The target was a MoaD/ThiS family protein from Eubacteriales.

Target sequence: MALIRFLAPFNKITKVDSLQLDVKSIREMAGELVNIFGKEMDVILNKEGELSPGIVILVNRRNAHTLKGADTVLQEDSEVIIVPYIYGG

Starting nanobody, numbered sequentially along the chain: QVQLVESGGGSVQAGGSLRLSCAASGRTESIKADAWFRQAPGKERENVAVIATNGRMIYYAESVKGRFTISRDNAKNTVYLQMNSLKPEDTAVYYCAAATEYKHRPFDIDSYNYWGQGTQVTVSS

Predicted complex (target, then binder):
Amino acid sequence: MALIRFLAPFNKITKVDSLQLDVKSIREMAGELVNIFGKEMDVILNKEGELSPGIVILVNRRNAHTLKGADTVLQEDSEVIIVPYIYGG
Amino acid sequence: QVQLVESGGGSVQAGGSLRLSCAASGRTESIKADAWFRQAPGKERENVAVIATNGRMIYYAESVKGRFTISRDNAKNTVYLQMNSLKPEDTAVYYCAAATEYKHRPFDIDSYNYWGQGTQVTVSS
Repeated sequence: MALIRFLAPFNKITKVDSLQLDVKSIREMAGELVNIFGKEMDVILNKEGELSPGIVILVNRRNAHTLKGADTVLQEDSEVIIVPYIYGG
Repeated sequence: QVQLVESGGGSVQAGGSLRLSCAASGRTESIKADAWFRQAPGKERENVAVIATNGRMIYYAESVKGRFTISRDNAKNTVYLQMNSLKPEDTAVYYCAAATEYKHRPFDIDSYNYWGQGTQVTVSS
């Protein structure tokens, strides 16, 4: 299972800092997070099904944007960190 | 109706191991998630681990990560908690719980409809 970690403010939505999911892509992960936590987690993908610009997703310390975005493949031992994009104002 | 019965509690020295079991009976097909909670004297009941019945989600509280393992035997409708490297801080009454609605914050105590009677775990120095 992939290890999914939530930094603030996402850990306030989930009420946990991490969990393990049996998912094979970032897209599948995004769907399962909505299934578990409800529509408040419907911020990972935009309406076109691409990664939201307000969120950085690190897969084994690499930005998913530099990989295949939402179609980035997750392995059994993948670590995924969901980080808010932080910039001035 | 679902009935939950815990077993496997007891006393152990620090560093030891125990395995808890939770057998479910009744209308078990309605269960979406199983969990272990614990309550130490003078403290609130807290989540220890959660497992979805579809096998696709597992959660551990930070205080037990790497030491405890939750698992489920679907054929027996039984959930296990393997507790290794036990510490005195793990001393508590352990409760198994079952939730019938997967999409209600499965880590929150209020999401759990059915509860076992509890089993005492005591870890001595």

All structures and binding changes described here were predicted by computer, not measured in the laboratory.

The first mutant combined Met57Phe in CDR2 with Arg105Pro in CDR3. Met57 had rested against the target's Leu21 and Ile36, while Arg105 had hydrogen-bonded to the target's Ile13 backbone, touched Lys15 and formed a salt bridge with Glu40. The mutant ranked worse than the starting design. Phe57 kept the methionine's partners, but Pro105 retained only Lys15, and the binder's Arg56 lost its packing against target Asp22. Proline has neither a charge nor a hydrogen-bond donor, which may explain part of the decline.

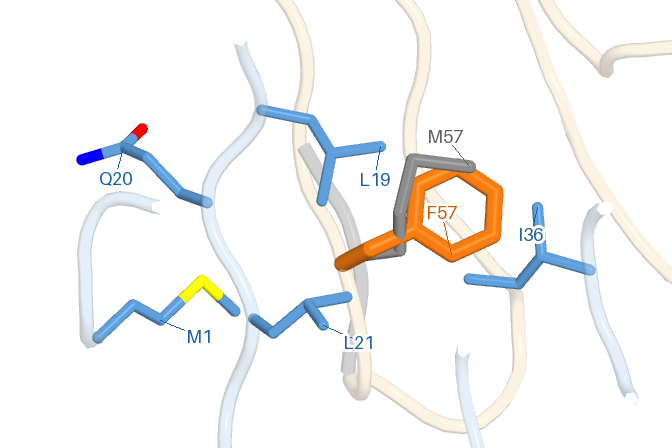
Met57Phe beside target Leu21 and Ile36, with the old side chain in gray, the new one in orange and target residues in blue. Dashes in these pictures mark polar contacts in a single prediction; the text follows the consensus of the predictions, so the two can differ.

Tyr59Glu and Pro106Phe changed a CDR2 residue lying against target Val16 and a CDR3 residue lying against target Ile36. This pair ranked far worse, and no reliable binding pose emerged. A carboxylate may have been unwelcome beside valine, or removing proline's rigid ring may have disturbed the loop.

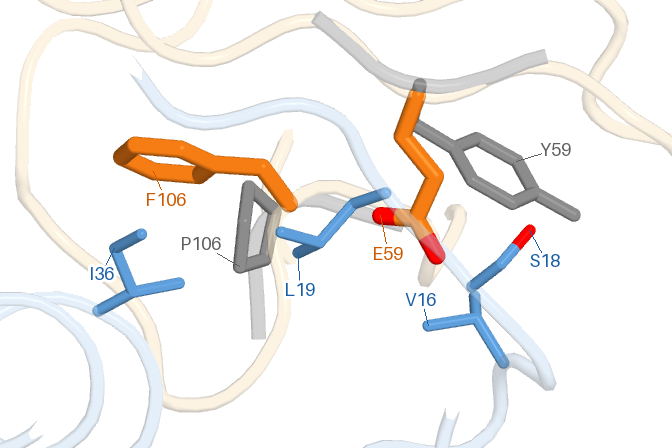
Tyr59Glu and Pro106Phe, overlaid on the earlier design's pose, with target Val16, Ser18, Leu19 and Ile36.

Next came Ile58Ser with Pro106Leu. Ile58, in CDR2, had touched target Met1 and hydrogen-bonded backbone to backbone with Gln20 in a target strand; Pro106 had touched Ile36. The result ranked worse. Ser58 kept the backbone bond and added another hydrogen bond to Gln20 but lost Met1, and Leu106 made no lasting contact. The binder's His104 gained a bond to the target's Phe37 backbone, yet the new polar contacts apparently did not repay the lost packing.

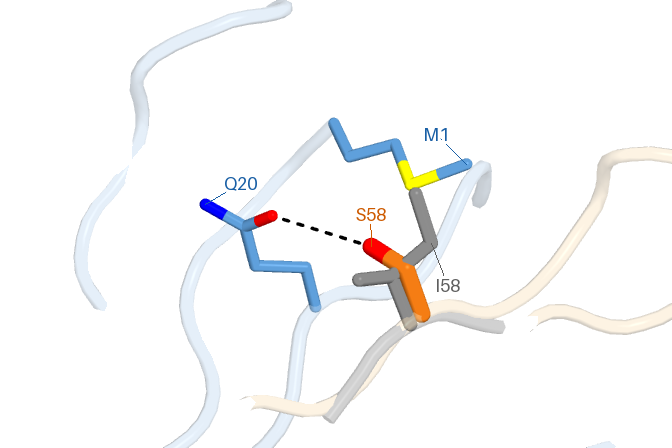
Ile58Ser with target Met1 and Gln20.

Arg56Leu was paired with Phe107Tyr. Arg56, in CDR2, had packed against target Asp22, hydrogen-bonded to its backbone and formed salt bridges with Glu28 and Glu32 on a target helix. Phe107, in CDR3, had nestled among target Val16, Leu19 and Phe37. The ranking was far worse, with no dependable pose. Leucine could not pair with the acidic residues, and tyrosine brought a hydroxyl to a nonpolar patch; either could have been responsible.

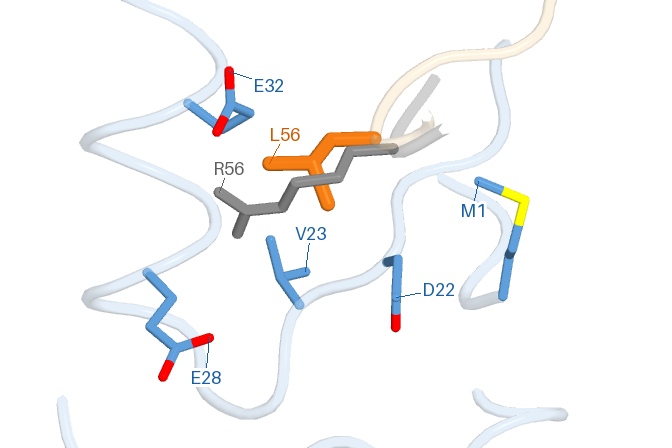
Arg56Leu with target Asp22, Glu28 and Glu32.

Tyr102Ile and Ile109Arg both lay in CDR3, where Tyr102 had leaned on target Asn35 and Ile36 and Ile109 had no regular partner. This mutant ranked about the same and was not kept. Ile102 only grazed the tyrosine's partners, Arg109 found none, and the binder's Arg105 lost target Lys15. The aromatic contact at position 102 therefore seemed dispensable.

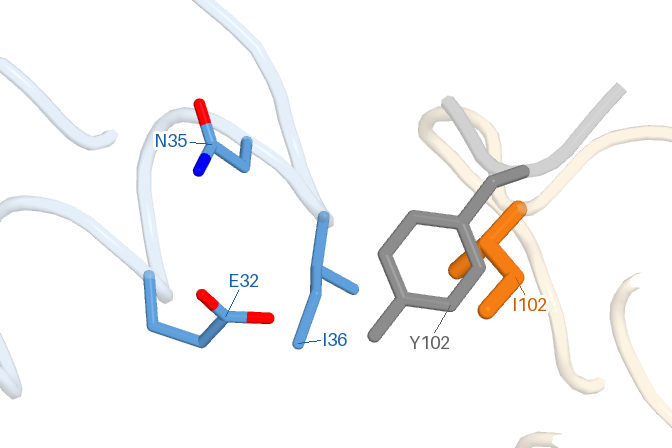
Tyr102Ile with target Glu32, Asn35 and Ile36.

Tyr59His replaced the ring against target Val16, and Lys103Tyr replaced a CDR3 lysine that just brushed target Ile36. Together they ranked worse. His59 reached both Val16 and Leu19, Tyr103 settled against Asn35 and Ile36, and the binder's His104 gained a backbone bond to Ile36. These added contacts did not explain the decline.

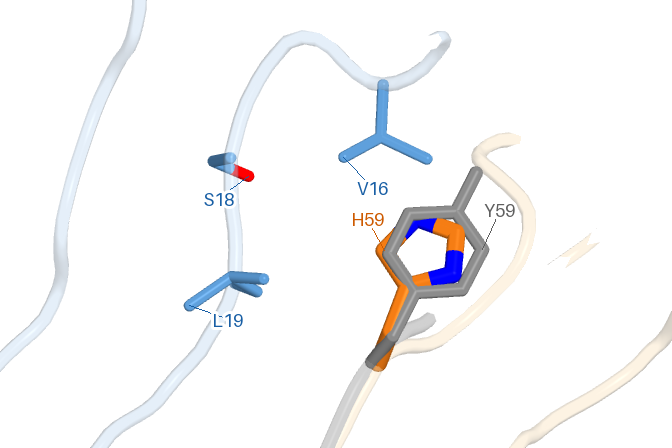
Tyr59His with target Val16, Ser18 and Leu19.

Arg56Gly removed the side chain that bridged to target Glu28 and Glu32, and Phe107Pro removed the ring among target Val16, Leu19 and Phe37. The mutant ranked far worse and could not be placed reliably on the target. Giving up charge pairing and hydrophobic contact together was a plausible cause.

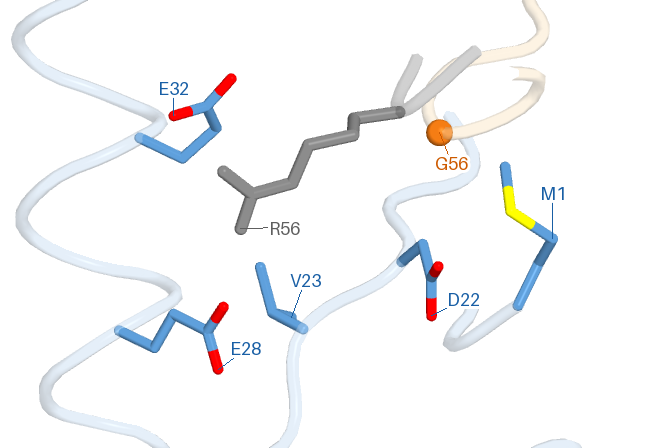
Arg56Gly with target Asp22, Glu28 and Glu32.

Arg56Gly was then combined with Phe107His, altering the same salt bridges and nonpolar contacts. This combination ranked worse than the best design so far. Gly56 kept the backbone-to-backbone bond to target Asp22, which needs no side chain. His107 touched target Lys15 and Val16 and bonded to the Lys15 backbone, but left Leu19 and Phe37. Since only position 107 differed from the preceding mutant, histidine was the less damaging replacement here, perhaps because it preserved a flat ring.

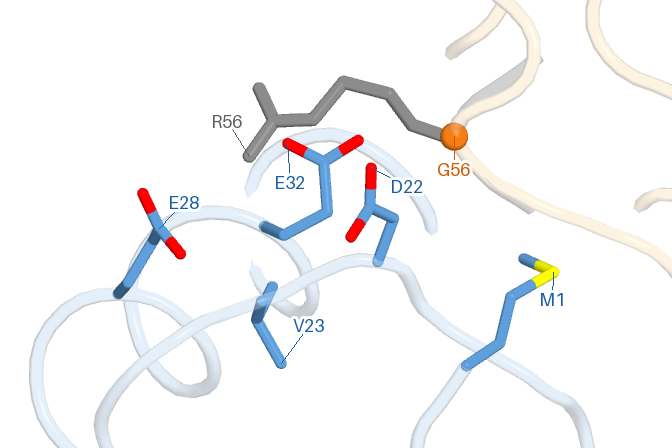
Arg56Gly near target Met1, Asp22, Val23, Glu28 and Glu32.

Ile58Phe enlarged the residue beside target Met1 and Gln20, while Phe107Tyr added a hydroxyl to the ring against target Val16, Leu19 and Phe37. A far worse ranking followed, without a trustworthy pose. Tyr107 had now fared badly even with Arg56 intact, suggesting a poor fit for the hydroxyl, although crowding by Phe58 was also possible.

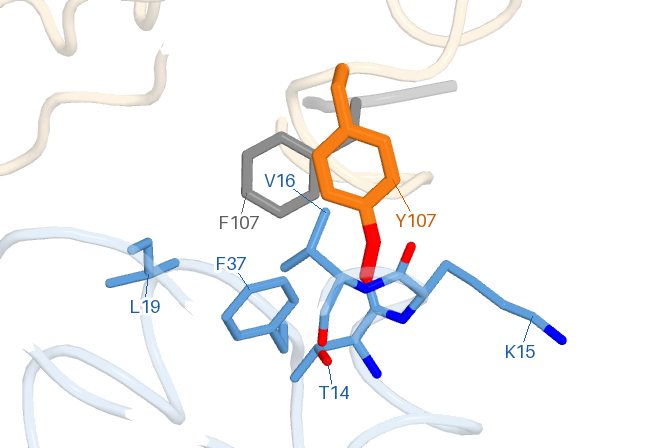
Phe107Tyr with target Val16, Leu19 and Phe37.

Ala52Ser in CDR2 and His104Asn in CDR3 changed residues that had no consistent contact with the target. The mutant ranked better and became the best design so far, so both edits were carried forward. Neither new residue engaged the target. An effect on loop shape was conceivable, but the contacts offered no explanation.

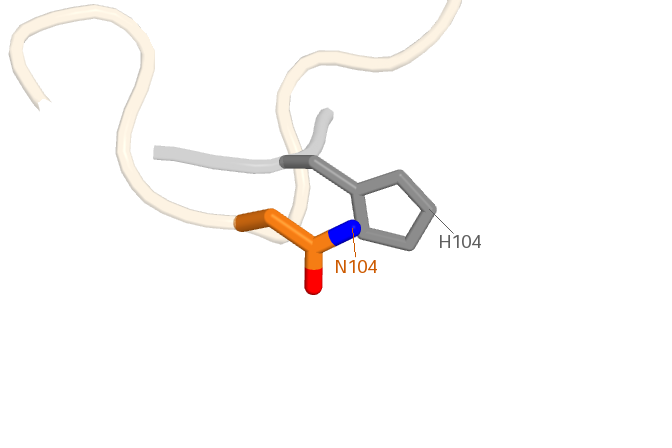
His104Asn, with no target residue close enough to be drawn.

On this new background, Arg56Tyr was joined by Phe107Tyr. Arg56 had bonded to target Asp22 and paired with Glu28, and Phe107 had still met target Val16, Leu19 and Phe37. The pair ranked far worse, and its pose was uncertain. Tyrosine could offer hydrogen bonds at position 56 but no positive charge, and its hydroxyl was again suspect at 107.

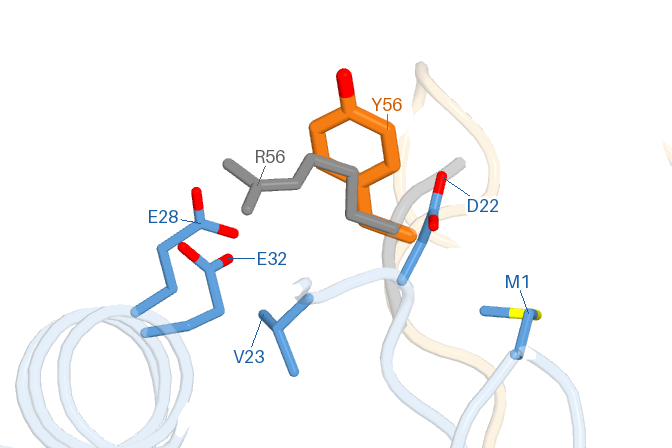
Arg56Tyr with target Asp22, Glu28 and Glu32.

Asn54Asp in CDR2 and Lys103Ser in CDR3 altered residues that had only skimmed target Glu32 and Ile36, respectively. This mutant ranked better and replaced the best design so far, with both edits retained. Neither Asp54 nor Ser103 held a contact, but the binder's Asn104 now lay against target Phe37, while its Tyr102 lost Ile36. CDR3 may have settled differently against the helix, though neither edit could be credited alone.

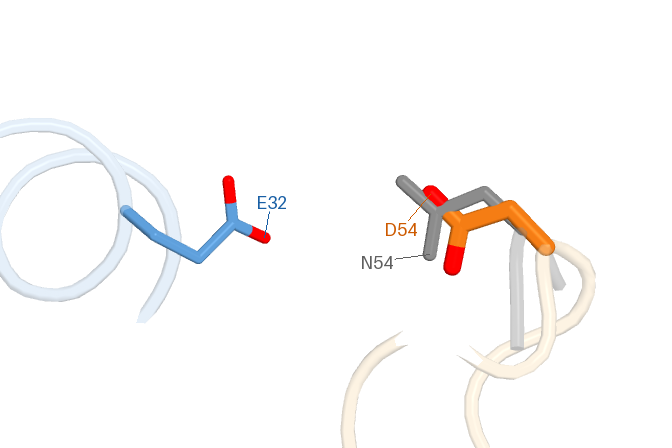
Asn54Asp with target Glu32.

Phe107Pro, at the ring contacting target Val16, Leu19 and Phe37, came with Ser111Thr, at a CDR3 position without a stable partner. It ranked far worse than the best design so far. Pro107 reached only Val16, and Thr111 stayed unengaged. The binder's Tyr102 gained hydrogen bonds to the backbone of target Asn35 and Ile36, but these apparently could not make up for the uncovered hydrophobic patch.

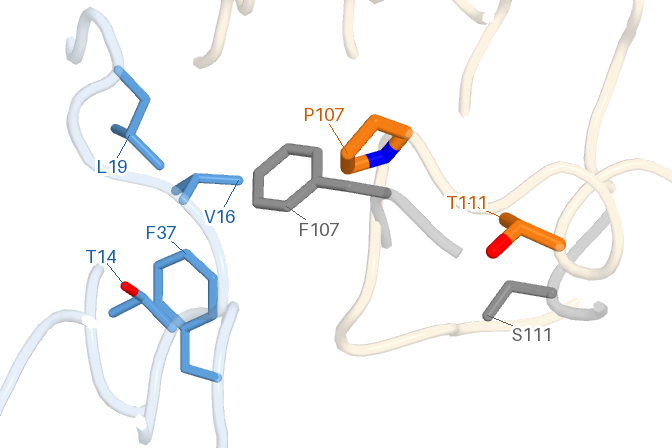
Phe107Pro and Ser111Thr with target Thr14, Val16, Leu19 and Phe37.

Met57Asn and Phe107Gln put amides in place of the side chains against target Leu21 and Ile36 and against target Val16, Leu19 and Phe37. The ranking fell to far worse, and no convincing pose was found. Amides are costly to bury without hydrogen-bond partners, which these nonpolar side chains probably could not supply.

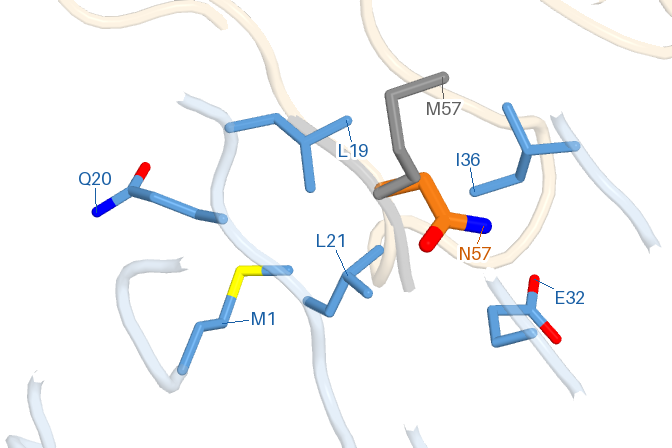
Met57Asn, overlaid on the earlier design's pose, with target Leu19, Leu21 and Ile36.

Arg56Tyr returned with Phe107Leu, replacing the arginine that engaged target Asp22, Glu28 and Glu32 and the ring on target Val16, Leu19 and Phe37. This mutant ranked far worse and lacked a credible pose. Keeping position 107 hydrophobic was not enough in this pairing, although the missing charge at 56 prevented a verdict on leucine itself.

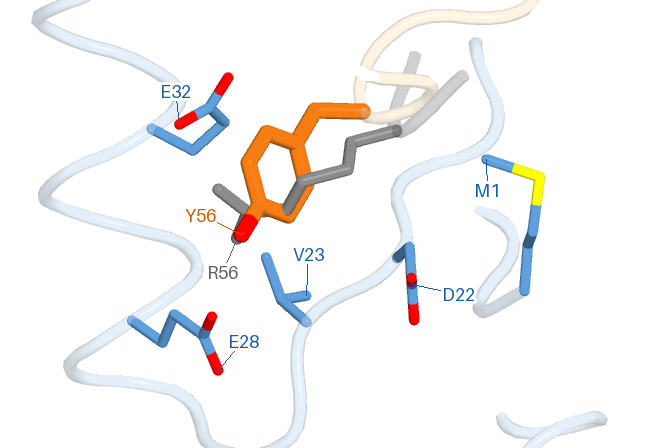
Arg56Tyr, overlaid on the earlier design's pose, with target Asp22, Glu28 and Glu32.

Ile58Leu and Tyr59Leu changed neighbours that had contacted target Met1 and Gln20, and target Val16, respectively. They ranked far worse. Leu58 kept its contacts and added packing against Gln20, and Leu59 touched both Val16 and Leu19, but the binder's unedited Phe107 lost Leu19 and Phe37. Leu59 may have competed with that ring for the same surface.

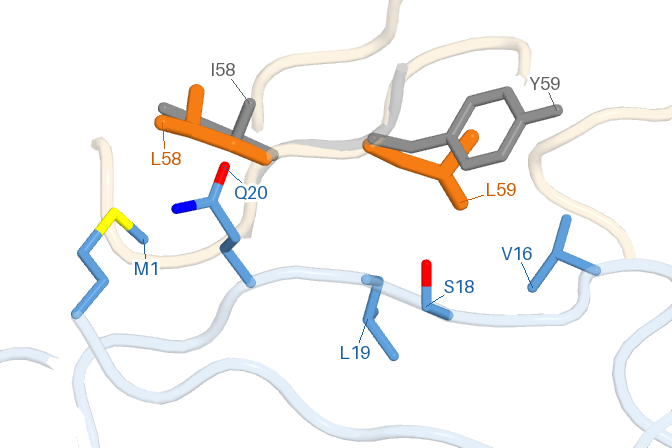
Ile58Leu and Tyr59Leu with target Met1, Val16, Leu19 and Gln20.

The best design overall carried Ala52Ser, Asn54Asp, Lys103Ser and His104Asn. It ranked far better than the start, and its predicted interface was moderately confident.

Final sequence: QVQLVESGGGSVQAGGSLRLSCAASGRTESIKADAWFRQAPGKERENVAVISTDGRMIYYAESVKGRFTISRDNAKNTVYLQMNSLKPEDTAVYYCAAATEYSNRPFDIDSYNYWGQGTQVTVSS

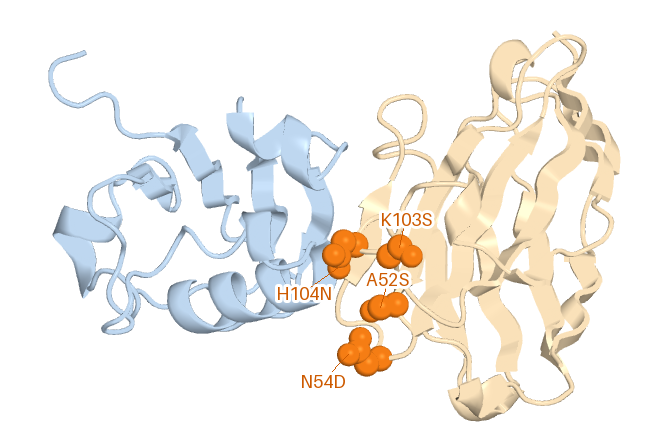
The final complex, with the target in pale blue, the binder in pale orange and the side chains that differ from the start as orange spheres.

For this target, the predictions favored a binder that paired its backbone with the target at Gln20 and Asp22, through positions 58 and 56, and covered the nearby hydrophobic surface. They favored a long, positive side chain at 56 for target Glu28 and Glu32, and a nonpolar aromatic ring at 107 for target Val16, Leu19 and Phe37. Supporting contacts came from flexible, nonpolar Met57 on target Leu21 and Ile36, branched Ile58 on Met1, aromatic Tyr59 on Val16, rigid Pro106 on Ile36 and Phe37, and framework Lys65 hydrogen-bonding to Ser18.

Every mutant that altered positions 56 to 59, 106 or 107 ranked worse, although paired edits left individual blame uncertain. The predictions argued against removing the charge at 56, putting polar groups or proline at 107, and adding contacts at that ring's expense. The gains came with small polar residues at the margins, positions 52, 54, 103 and 104, while the central side chains stayed unchanged.